The starting design is a 91-residue helical minibinder, modeled against a DUF465 domain-containing protein from an unclassified Mesorhizobium. All structures and effects on binding described here are computed, and none has been tested by experiment.

Target sequence: MRGRNWIKALRQDEARQVRARIAELEQNLTSASAQNRQRRQEAGHELRNAKFRLERLEECIAAMG

Starting binder sequence: SRYQRIISRHLIRVTLLMAEFAEADDSPSEIRKIVRELTRMIRELERRLRSVLSDSERAMLDEVKRLAKTDLEAGLFAYDRFLLAVADQLN

Predicted starting complex, target first:
């Protein structure tokens, strides 16, 4: 059966990857190595994008039941 | 923002269309129905986001249109990638 379940699994796997990236970015922002203002701003932007993407993936998963 | 809400709605819808495609069992009538809906979504997005799409994003959308007619599964996944690219650009 290649129905909704494999699409849901795909979105769930994508969400897991995005959660791992968010954790990495949050750790980077709290470390001493994140002292460069430009690098902190770039990481913050990427973190916002990742959080937006995770919220959308979670909404997609929820819509599939 | 308004643009992000449009992107969100389209991401949910394209996910559901992917699921419908997976269940269509190659039925021509179901395939045509999915093509029509994807086409409507593309036109809505072009109309509402025309002023903010980059040249590369416009090219991605042209490819989605072509794929929707020749390889619907690839077209659905291409639209998904397009929506995420626009969201990243606008965030």
């Amino acid at each position: 059966m290649r129905g909704r379940n494999w699409i849901k699994a795909l979105r769930q796997d994508e969400a897991r990857q995005v959660r791992a990236r968010i954790a990495e970015l949050e750790q980077n922002l709290t470390s001493a190595s994140a002292q460069n203002r430009q690098r902190r701003q770039e990481a913050g932007h990427e973190l916002r994008n990742a959080k937006f993407r995770l919220e959308r993936l979670e909404e997609c998963i929820a819509a599939m039941g | 923002s308004r643009y992000q809400r449009i992107i969100s709605r389209h991401l949910i819808r394209v996910t559901l269309l992917m699921a419908e495609f997976a269940e269509a069992d190659d039925s021509p009538s179901e395939i045509r129905k999915i093509v029509r809906e994807l086409t409507r979504m593309i036109r809505e997005l072009e109309r509402r986001l025309r002023s903010v799409l980059s040249d590369s994003e416009r090219a991605m959308l042209d490819e989605v249109k072509r794929l929707a007619k020749t390889d619907l599964e690839a077209g659905l996944f291409a639209y998904d990638r397009f929506l995420l690219a626009v969201a990243d650009q606008l965030n």

The binder lays its first and fourth helices against a mostly helical site. Along helix 1, binder Q4 meets target F52, binder S8 and L11 meet target R56, and binder I12, T15 and L16 cover the target stretch from E59 to M64. Farther along, binder M18, A19, A22 and E23 reach target G3, R4 and I7.

On helix 4, binder F77 rests on target W6 and L10, binder L84 on target R53, and binder A87 on target F52. Binder D80 and D88 form salt bridges with target R11 and R53, respectively, and the binder's terminal N91 hydrogen-bonds to target N49. Each round makes a mutation in the best binder so far, called the incumbent, and is judged against it.

## Round 1: E23->M

Binder E23, on helix 1, lies against target R4. The predicted verdict on E23->M is strongly detrimental. The variant has no reliable bound pose, so its contacts cannot be read. A plausible cause is the removal of a negative charge beside the arginine.

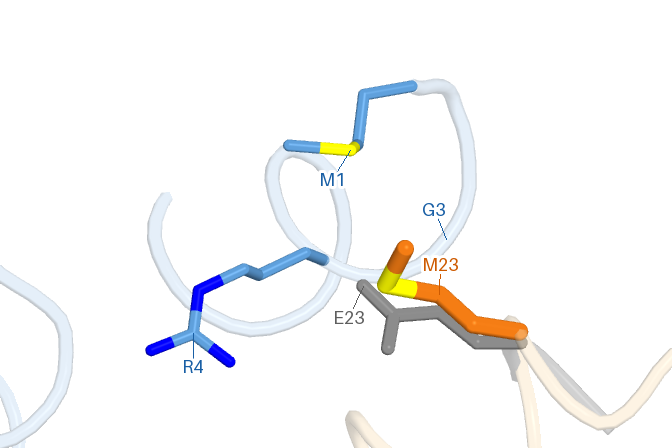
E23->M with target M1, G3 and R4, showing the old side chain in gray, the new one in orange and target residues in blue. These views use one predicted model apiece and draw its polar contacts as dashes; a bond that most other predictions lack is treated as absent in the text.

## Round 2: E23->D

This mutation shortens the same glutamate beside target R4 by one carbon and keeps its charge. In the E23->D variant, the binder's predicted hold on the target is stronger, and it becomes the incumbent. Binder D23 still lies against target R4, and adds both a salt bridge and a hydrogen bond to that residue's backbone. The shorter side chain probably places the carboxylate at a better distance, with less flexibility to lose on binding.

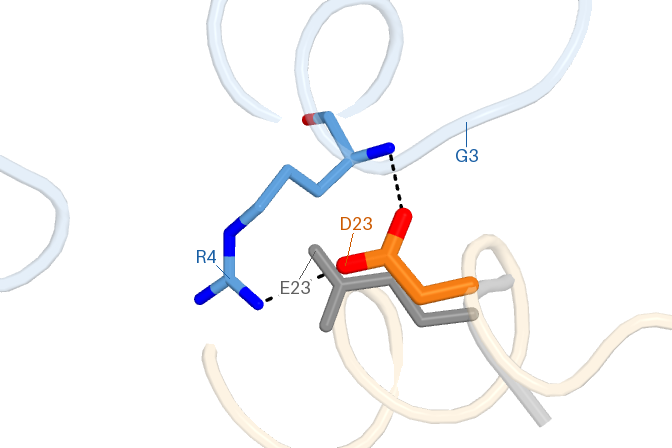
E23->D with target G3 and R4.

## Round 3: N91->M

In the incumbent, the binder's terminal loop residue N91 only grazes target H45, R48, N49 and F52. Per the model, N91->M probably lowers affinity sharply. No dependable pose emerges. Methionine may suit this largely polar edge poorly, though such light contacts hardly explain so large a loss.

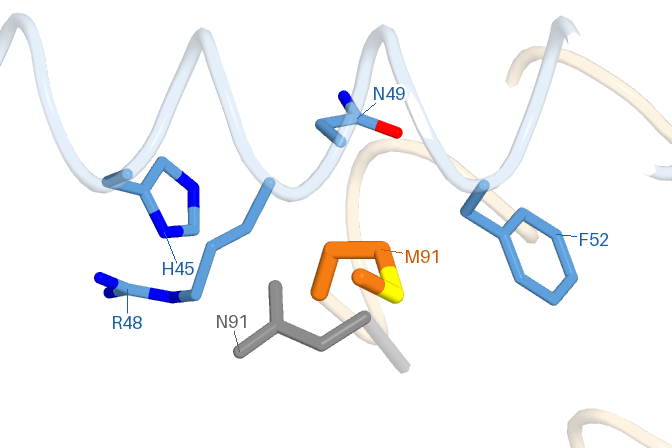
N91->M with target H45, R48, N49 and F52.

## Round 4: A87->N

Binder A87, on helix 4, sets its methyl group against target F52. The A87->N variant is computed to be much worse. Asparagine only brushes target F52 and R56. Its amide is probably a poor partner for the phenyl ring, giving up contact with water without gaining a hydrogen bond to the target.

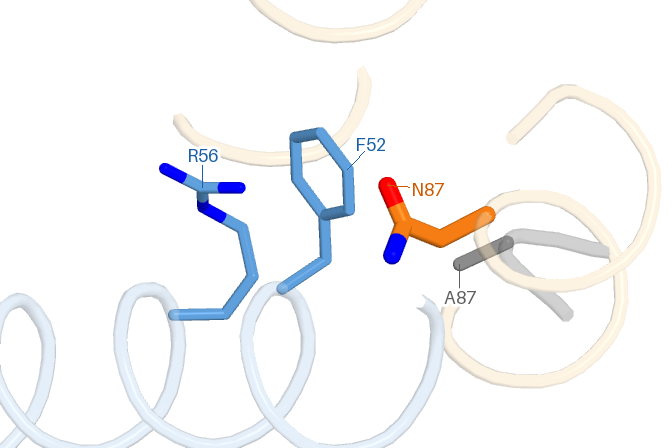
A87->N with target F52 and R56.

## Round 5: S8->D

Binder S8, on helix 1, hydrogen-bonds to target R56. With S8->D, the modeled hold on the target is far weaker, and the binder cannot be placed with confidence. Aspartate could in principle pair with the arginine, but target E59 is also nearby and may repel it.

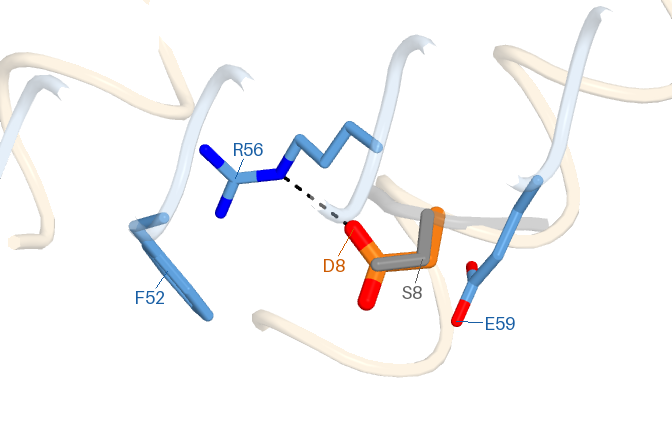
S8->D with target F52, R56 and E59.

## Round 6: I12->E

Binder I12, one helical turn farther on, sits against target E59 and C60. The model indicates that I12->E greatly reduces affinity, and it yields no trustworthy pose. The likely problem is that a snug nonpolar side chain gives way to a negative charge right beside a target glutamate.

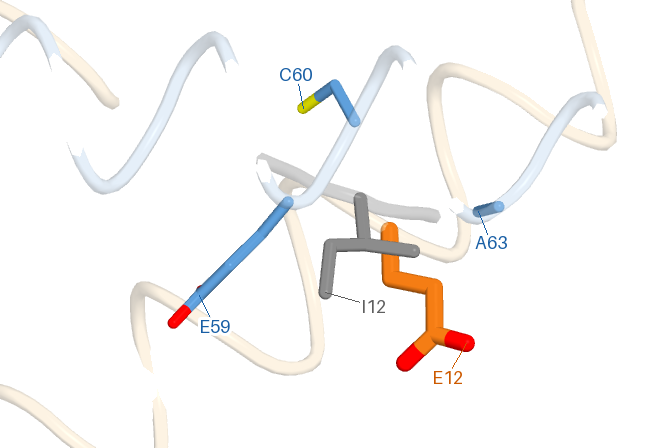
I12->E with target E59, C60 and A63.

## Round 7: A19->W

Binder A19, on helix 1, is tucked against target R4. The computed verdict on A19->W is severely detrimental, with the bound arrangement left uncertain. Tryptophan is probably too large for a spot where the binder helix passes close to the target's N-terminal end.

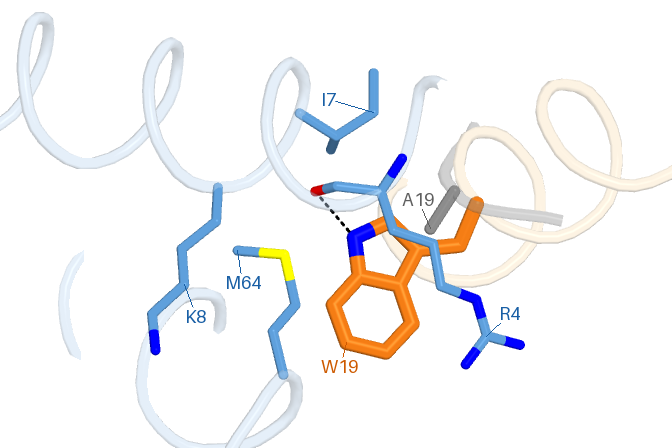
A19->W with target R4, I7, K8 and M64.

## Round 8: A87->L

Here a larger aliphatic side chain replaces the binder alanine that touches target F52. In the A87->L variant, predicted binding is about unchanged, and the incumbent stays. Leucine keeps the contact with target F52, while binder L11 loses its contact with target R56. The position appears to have spare room, but filling it with nonpolar bulk brings no net gain.

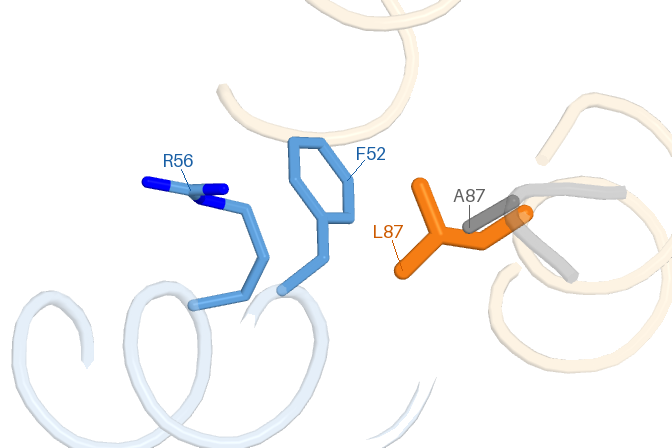
A87->L with target F52 and R56.

## Round 9: M18->D

Binder M18, on helix 1, makes a nonpolar contact with target I7. According to the model, M18->D probably costs a great deal of affinity. There is no reliable complex to inspect. Aspartate is short and charged, so it presumably gives up the packing and is expensive to bury against an isoleucine.

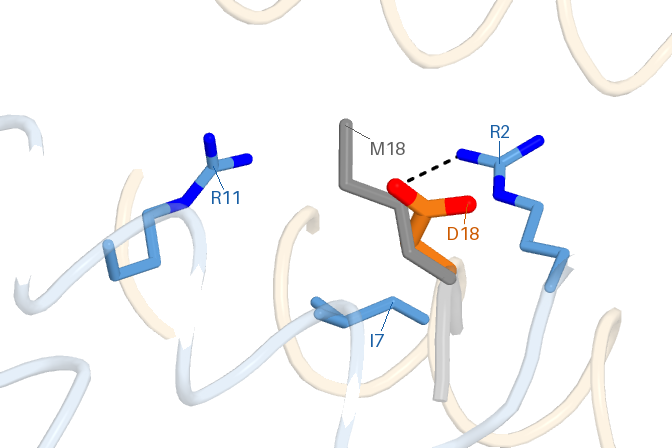
M18->D with target R2, I7 and R11.

## Round 10: D80->Y

Binder D80, on helix 4, forms a salt bridge with target R11 but also sits near the like charge of target E14. D80->Y is predicted to be highly detrimental. Tyrosine lies against both residues and hydrogen-bonds to target E14, but the salt bridge is gone. That ion pair seems to be worth more than the new contacts and the relief from repulsion together.

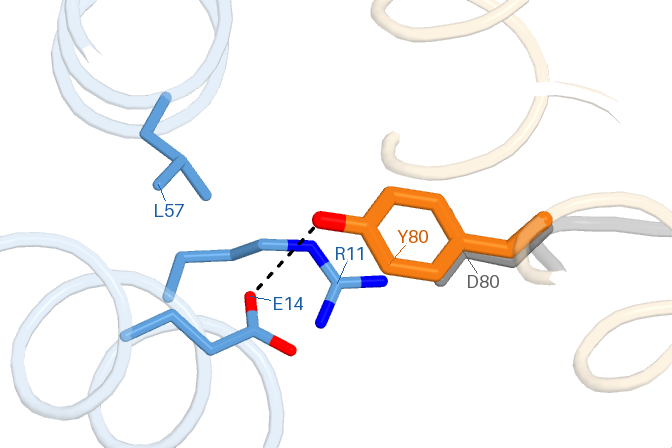
D80->Y with target R11, E14 and L57.

## Round 11: A87->H

This mutation puts an imidazole ring on binder A87, next to target F52. In the A87->H variant, the binder's modeled grip is stronger, and the new incumbent carries E23->D/A87->H. Histidine lies against target F52, and its flat ring may suit the phenylalanine better than an amide or an aliphatic group does.

Contacts also change elsewhere. Binder L11 gains target F52, binder M18 gains target R11, binder N91 makes a backbone hydrogen bond to target H45, and binder D80 is no longer close to target E14. The hydrogen bond from binder S8 to target R56 is lost, as is the salt bridge from binder D88 to target R53. The benefit may therefore come partly from this wider adjustment.

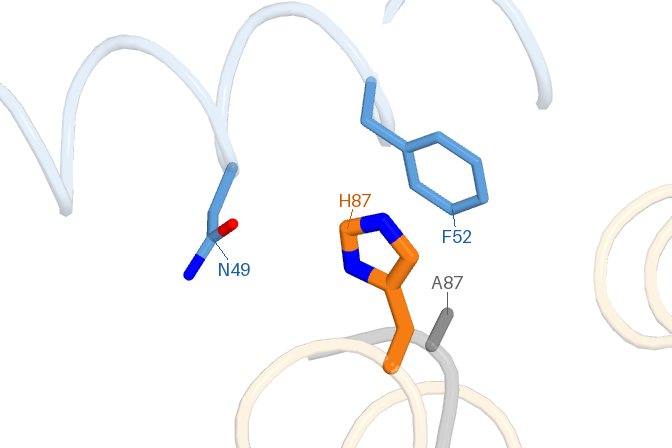
A87->H with target N49 and F52.

## Round 12: S8->A

Binder S8 now touches target R56 without a hydrogen bond. Per the model, S8->A probably lowers affinity. Alanine keeps that contact, but binder L11, L16 and M18 lose target F52, A63 and R11, respectively. Polar links form from binder D88 to target R53 and from binder N91 to target N49, apparently without making up the difference. The serine hydroxyl may help seat helix 1 in these charged surroundings.

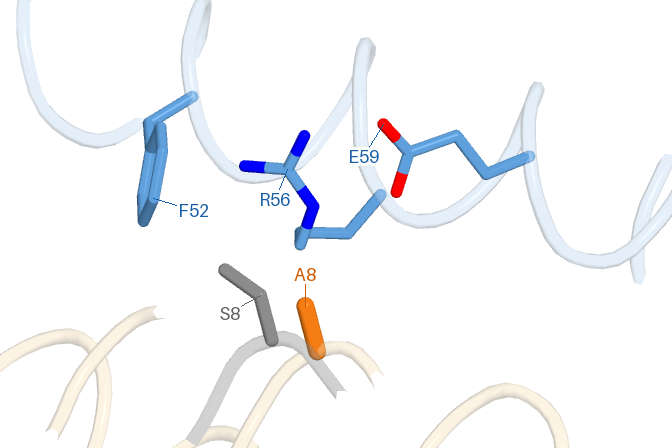
S8->A with target F52, R56 and E59.

## Round 13: A19->Y

Binder A19 still rests against target R4. The modeled effect of A19->Y is strongly detrimental. Tyrosine reaches target R4, I7 and M64, but binder A22 moves from target G3 to R4, and binder D23 loses its hydrogen bond to the target backbone. As suspected for tryptophan, a large ring here seems to disturb the close fit of its neighbors, even while making contacts of its own.

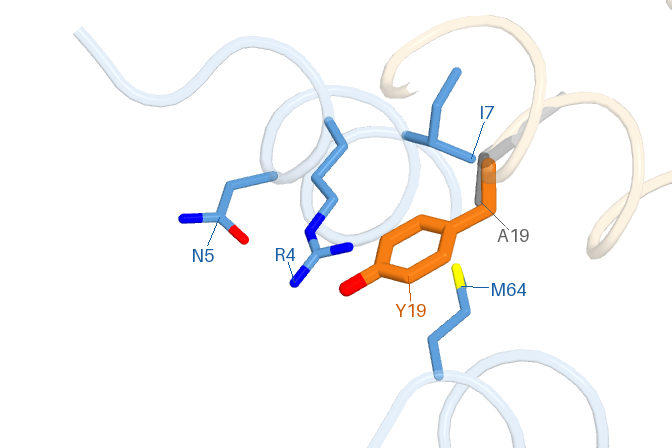
A19->Y with target R4, N5, I7 and M64.

## Round 14: S8->D

The mutation from round 5 recurs in the current incumbent, where binder S8 simply leans on target R56. In this S8->D variant, the predicted hold is again far weaker. Aspartate touches the arginine without forming a salt bridge. Binder L11 gains target C60, but binder Q4 and L11 lose target F52, and binder M18 loses target R11. An opposite charge nearby appears to be of little use unless the geometry allows pairing.

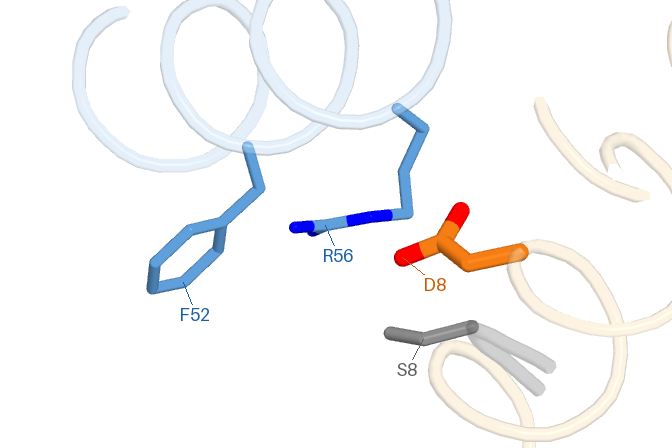
S8->D with target F52 and R56.

## Round 15: E20->W

Binder E20, on helix 1, makes only glancing contact with target R4. The model suggests that E20->W weakens binding greatly. Tryptophan finds no consistent partner on the target, and the surrounding contact changes from round 11 are reversed. Losing a negative charge near the arginine may matter, but the local contacts do not account for the size of the effect.

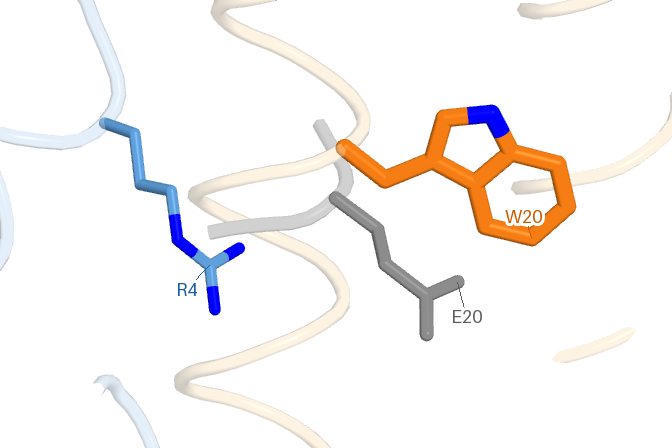
E20->W with target R4.

## Round 16: I7->M

Binder I7, early in helix 1, is just within reach of target F52. The predicted verdict on I7->M is very detrimental. Methionine makes no lasting target contact. Binder L11 trades target F52 for C60, binder M18 loses target R11, and binder D80 is again near target E14. The isoleucine may support the interface indirectly, although the cause is unclear.

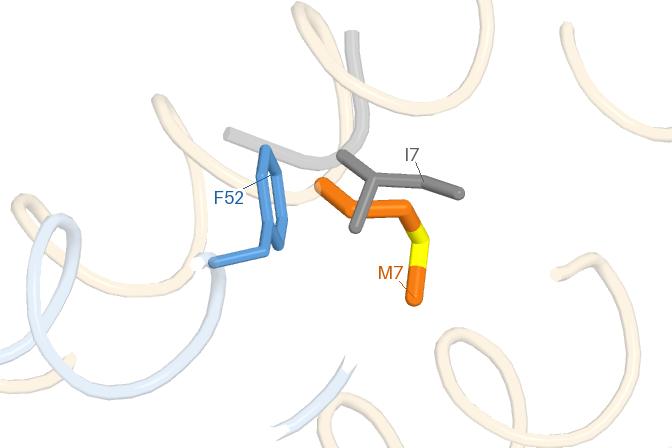
Binder I7->M with target F52.

## Round 17: D88->S

Binder D88, near the end of helix 4, now only skims target H45 and N49. With D88->S, the computed hold on the target is essentially unchanged, and the mutation is not kept. Serine makes a backbone hydrogen bond to target H45, and both it and binder H87 hydrogen-bond to target N49. At this edge of the interface, the new bonds probably do little more than replace bonds to water.

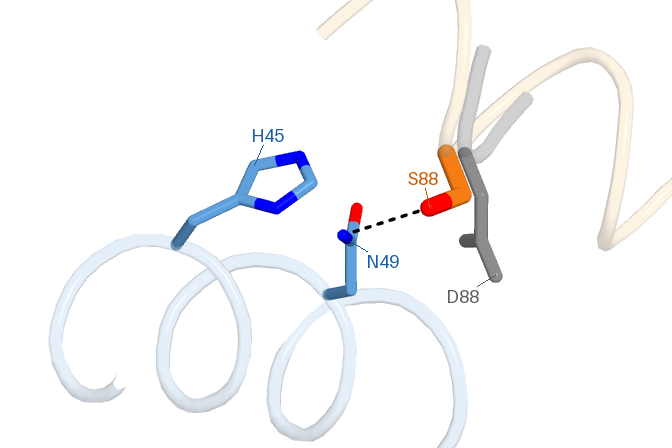
D88->S with target H45 and N49.

## Round 18: I12->F

An aromatic ring replaces the branched side chain of binder I12, which fits against target E59 and C60. Per the model, I12->F probably causes a steep drop in affinity. Phenylalanine touches the same two residues, but the pose shifts. Binder L11 loses target F52 and R56, and binder L16 loses target A63, while binder S8 and F21 pick up target F52 and M1, respectively. Taken with the glutamate result, this suggests that shape matters here as well as nonpolar character.

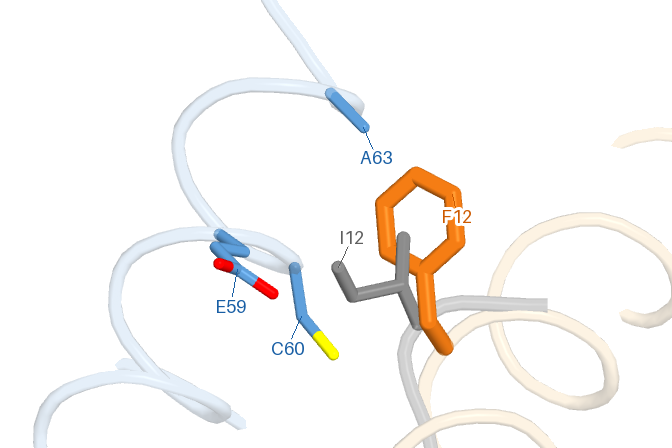
I12->F with target E59, C60 and A63.

## Round 19: T15->W

Binder T15, in the middle of helix 1, hydrogen-bonds to target R11 and nestles against target C60 and M64. T15->W is computed to be heavily detrimental, and no convincing pose is found. Tryptophan removes the hydroxyl and probably overfills a central spot between two segments of the target.

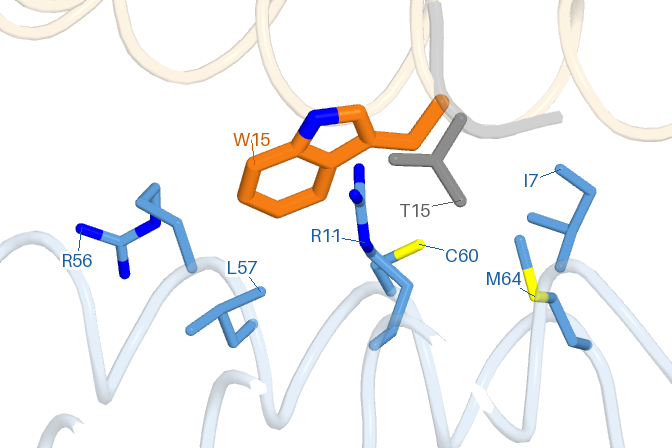
T15->W with target I7, R11, R56, L57, C60 and M64.

## The best design

The best design is the incumbent from round 11, E23->D/A87->H. It is predicted to be far better than the starting binder, and its interface is modeled with confidence.

Final binder sequence: SRYQRIISRHLIRVTLLMAEFADADDSPSEIRKIVRELTRMIRELERRLRSVLSDSERAMLDEVKRLAKTDLEAGLFAYDRFLLAVHDQLN

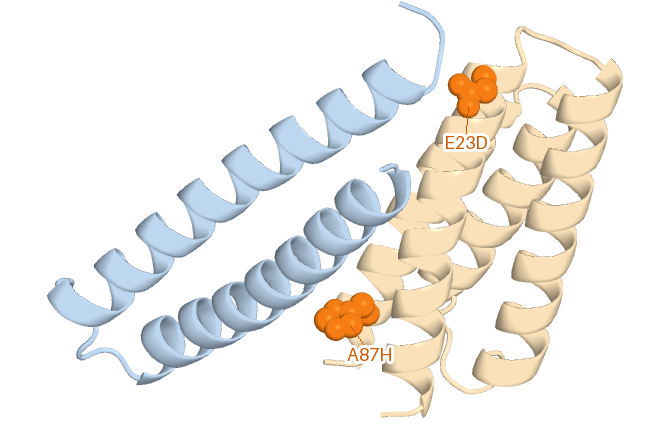
The whole final complex, with the target in pale blue, the binder in pale orange and the side chains changed by E23->D/A87->H as orange spheres.

## What this target wants from a binder

The predictions favor a closely fitting, mostly nonpolar helix 1, with binder L11, I12, L16 and M18 providing the packing. Among them, compact side chains are preferred: serine at 8 beside target R56, threonine at 15 to bond with target R11, and alanine at 19 against target R4. On helix 4, histidine at 87 is the best tested partner for target F52, with alanine and leucine behind it and asparagine much worse. Binder E73, F77 and L84 cover target W6, L10 and R53, though no round tests their importance.

Acidic side chains are favored where they form a salt bridge with an arginine, as binder D23 does with target R4 and binder D80 does with target R11. Length matters too, since aspartate is preferred to glutamate at 23.

The predictions argue against removing those two charges, adding acids at binder positions 8, 12 or 18, and placing large aromatic rings at 12, 15 or 19. Light contact is no guarantee of tolerance: binder position 88 accepts serine, but the substitutions tried at binder I7, E20 and N91 are all predicted to be very costly.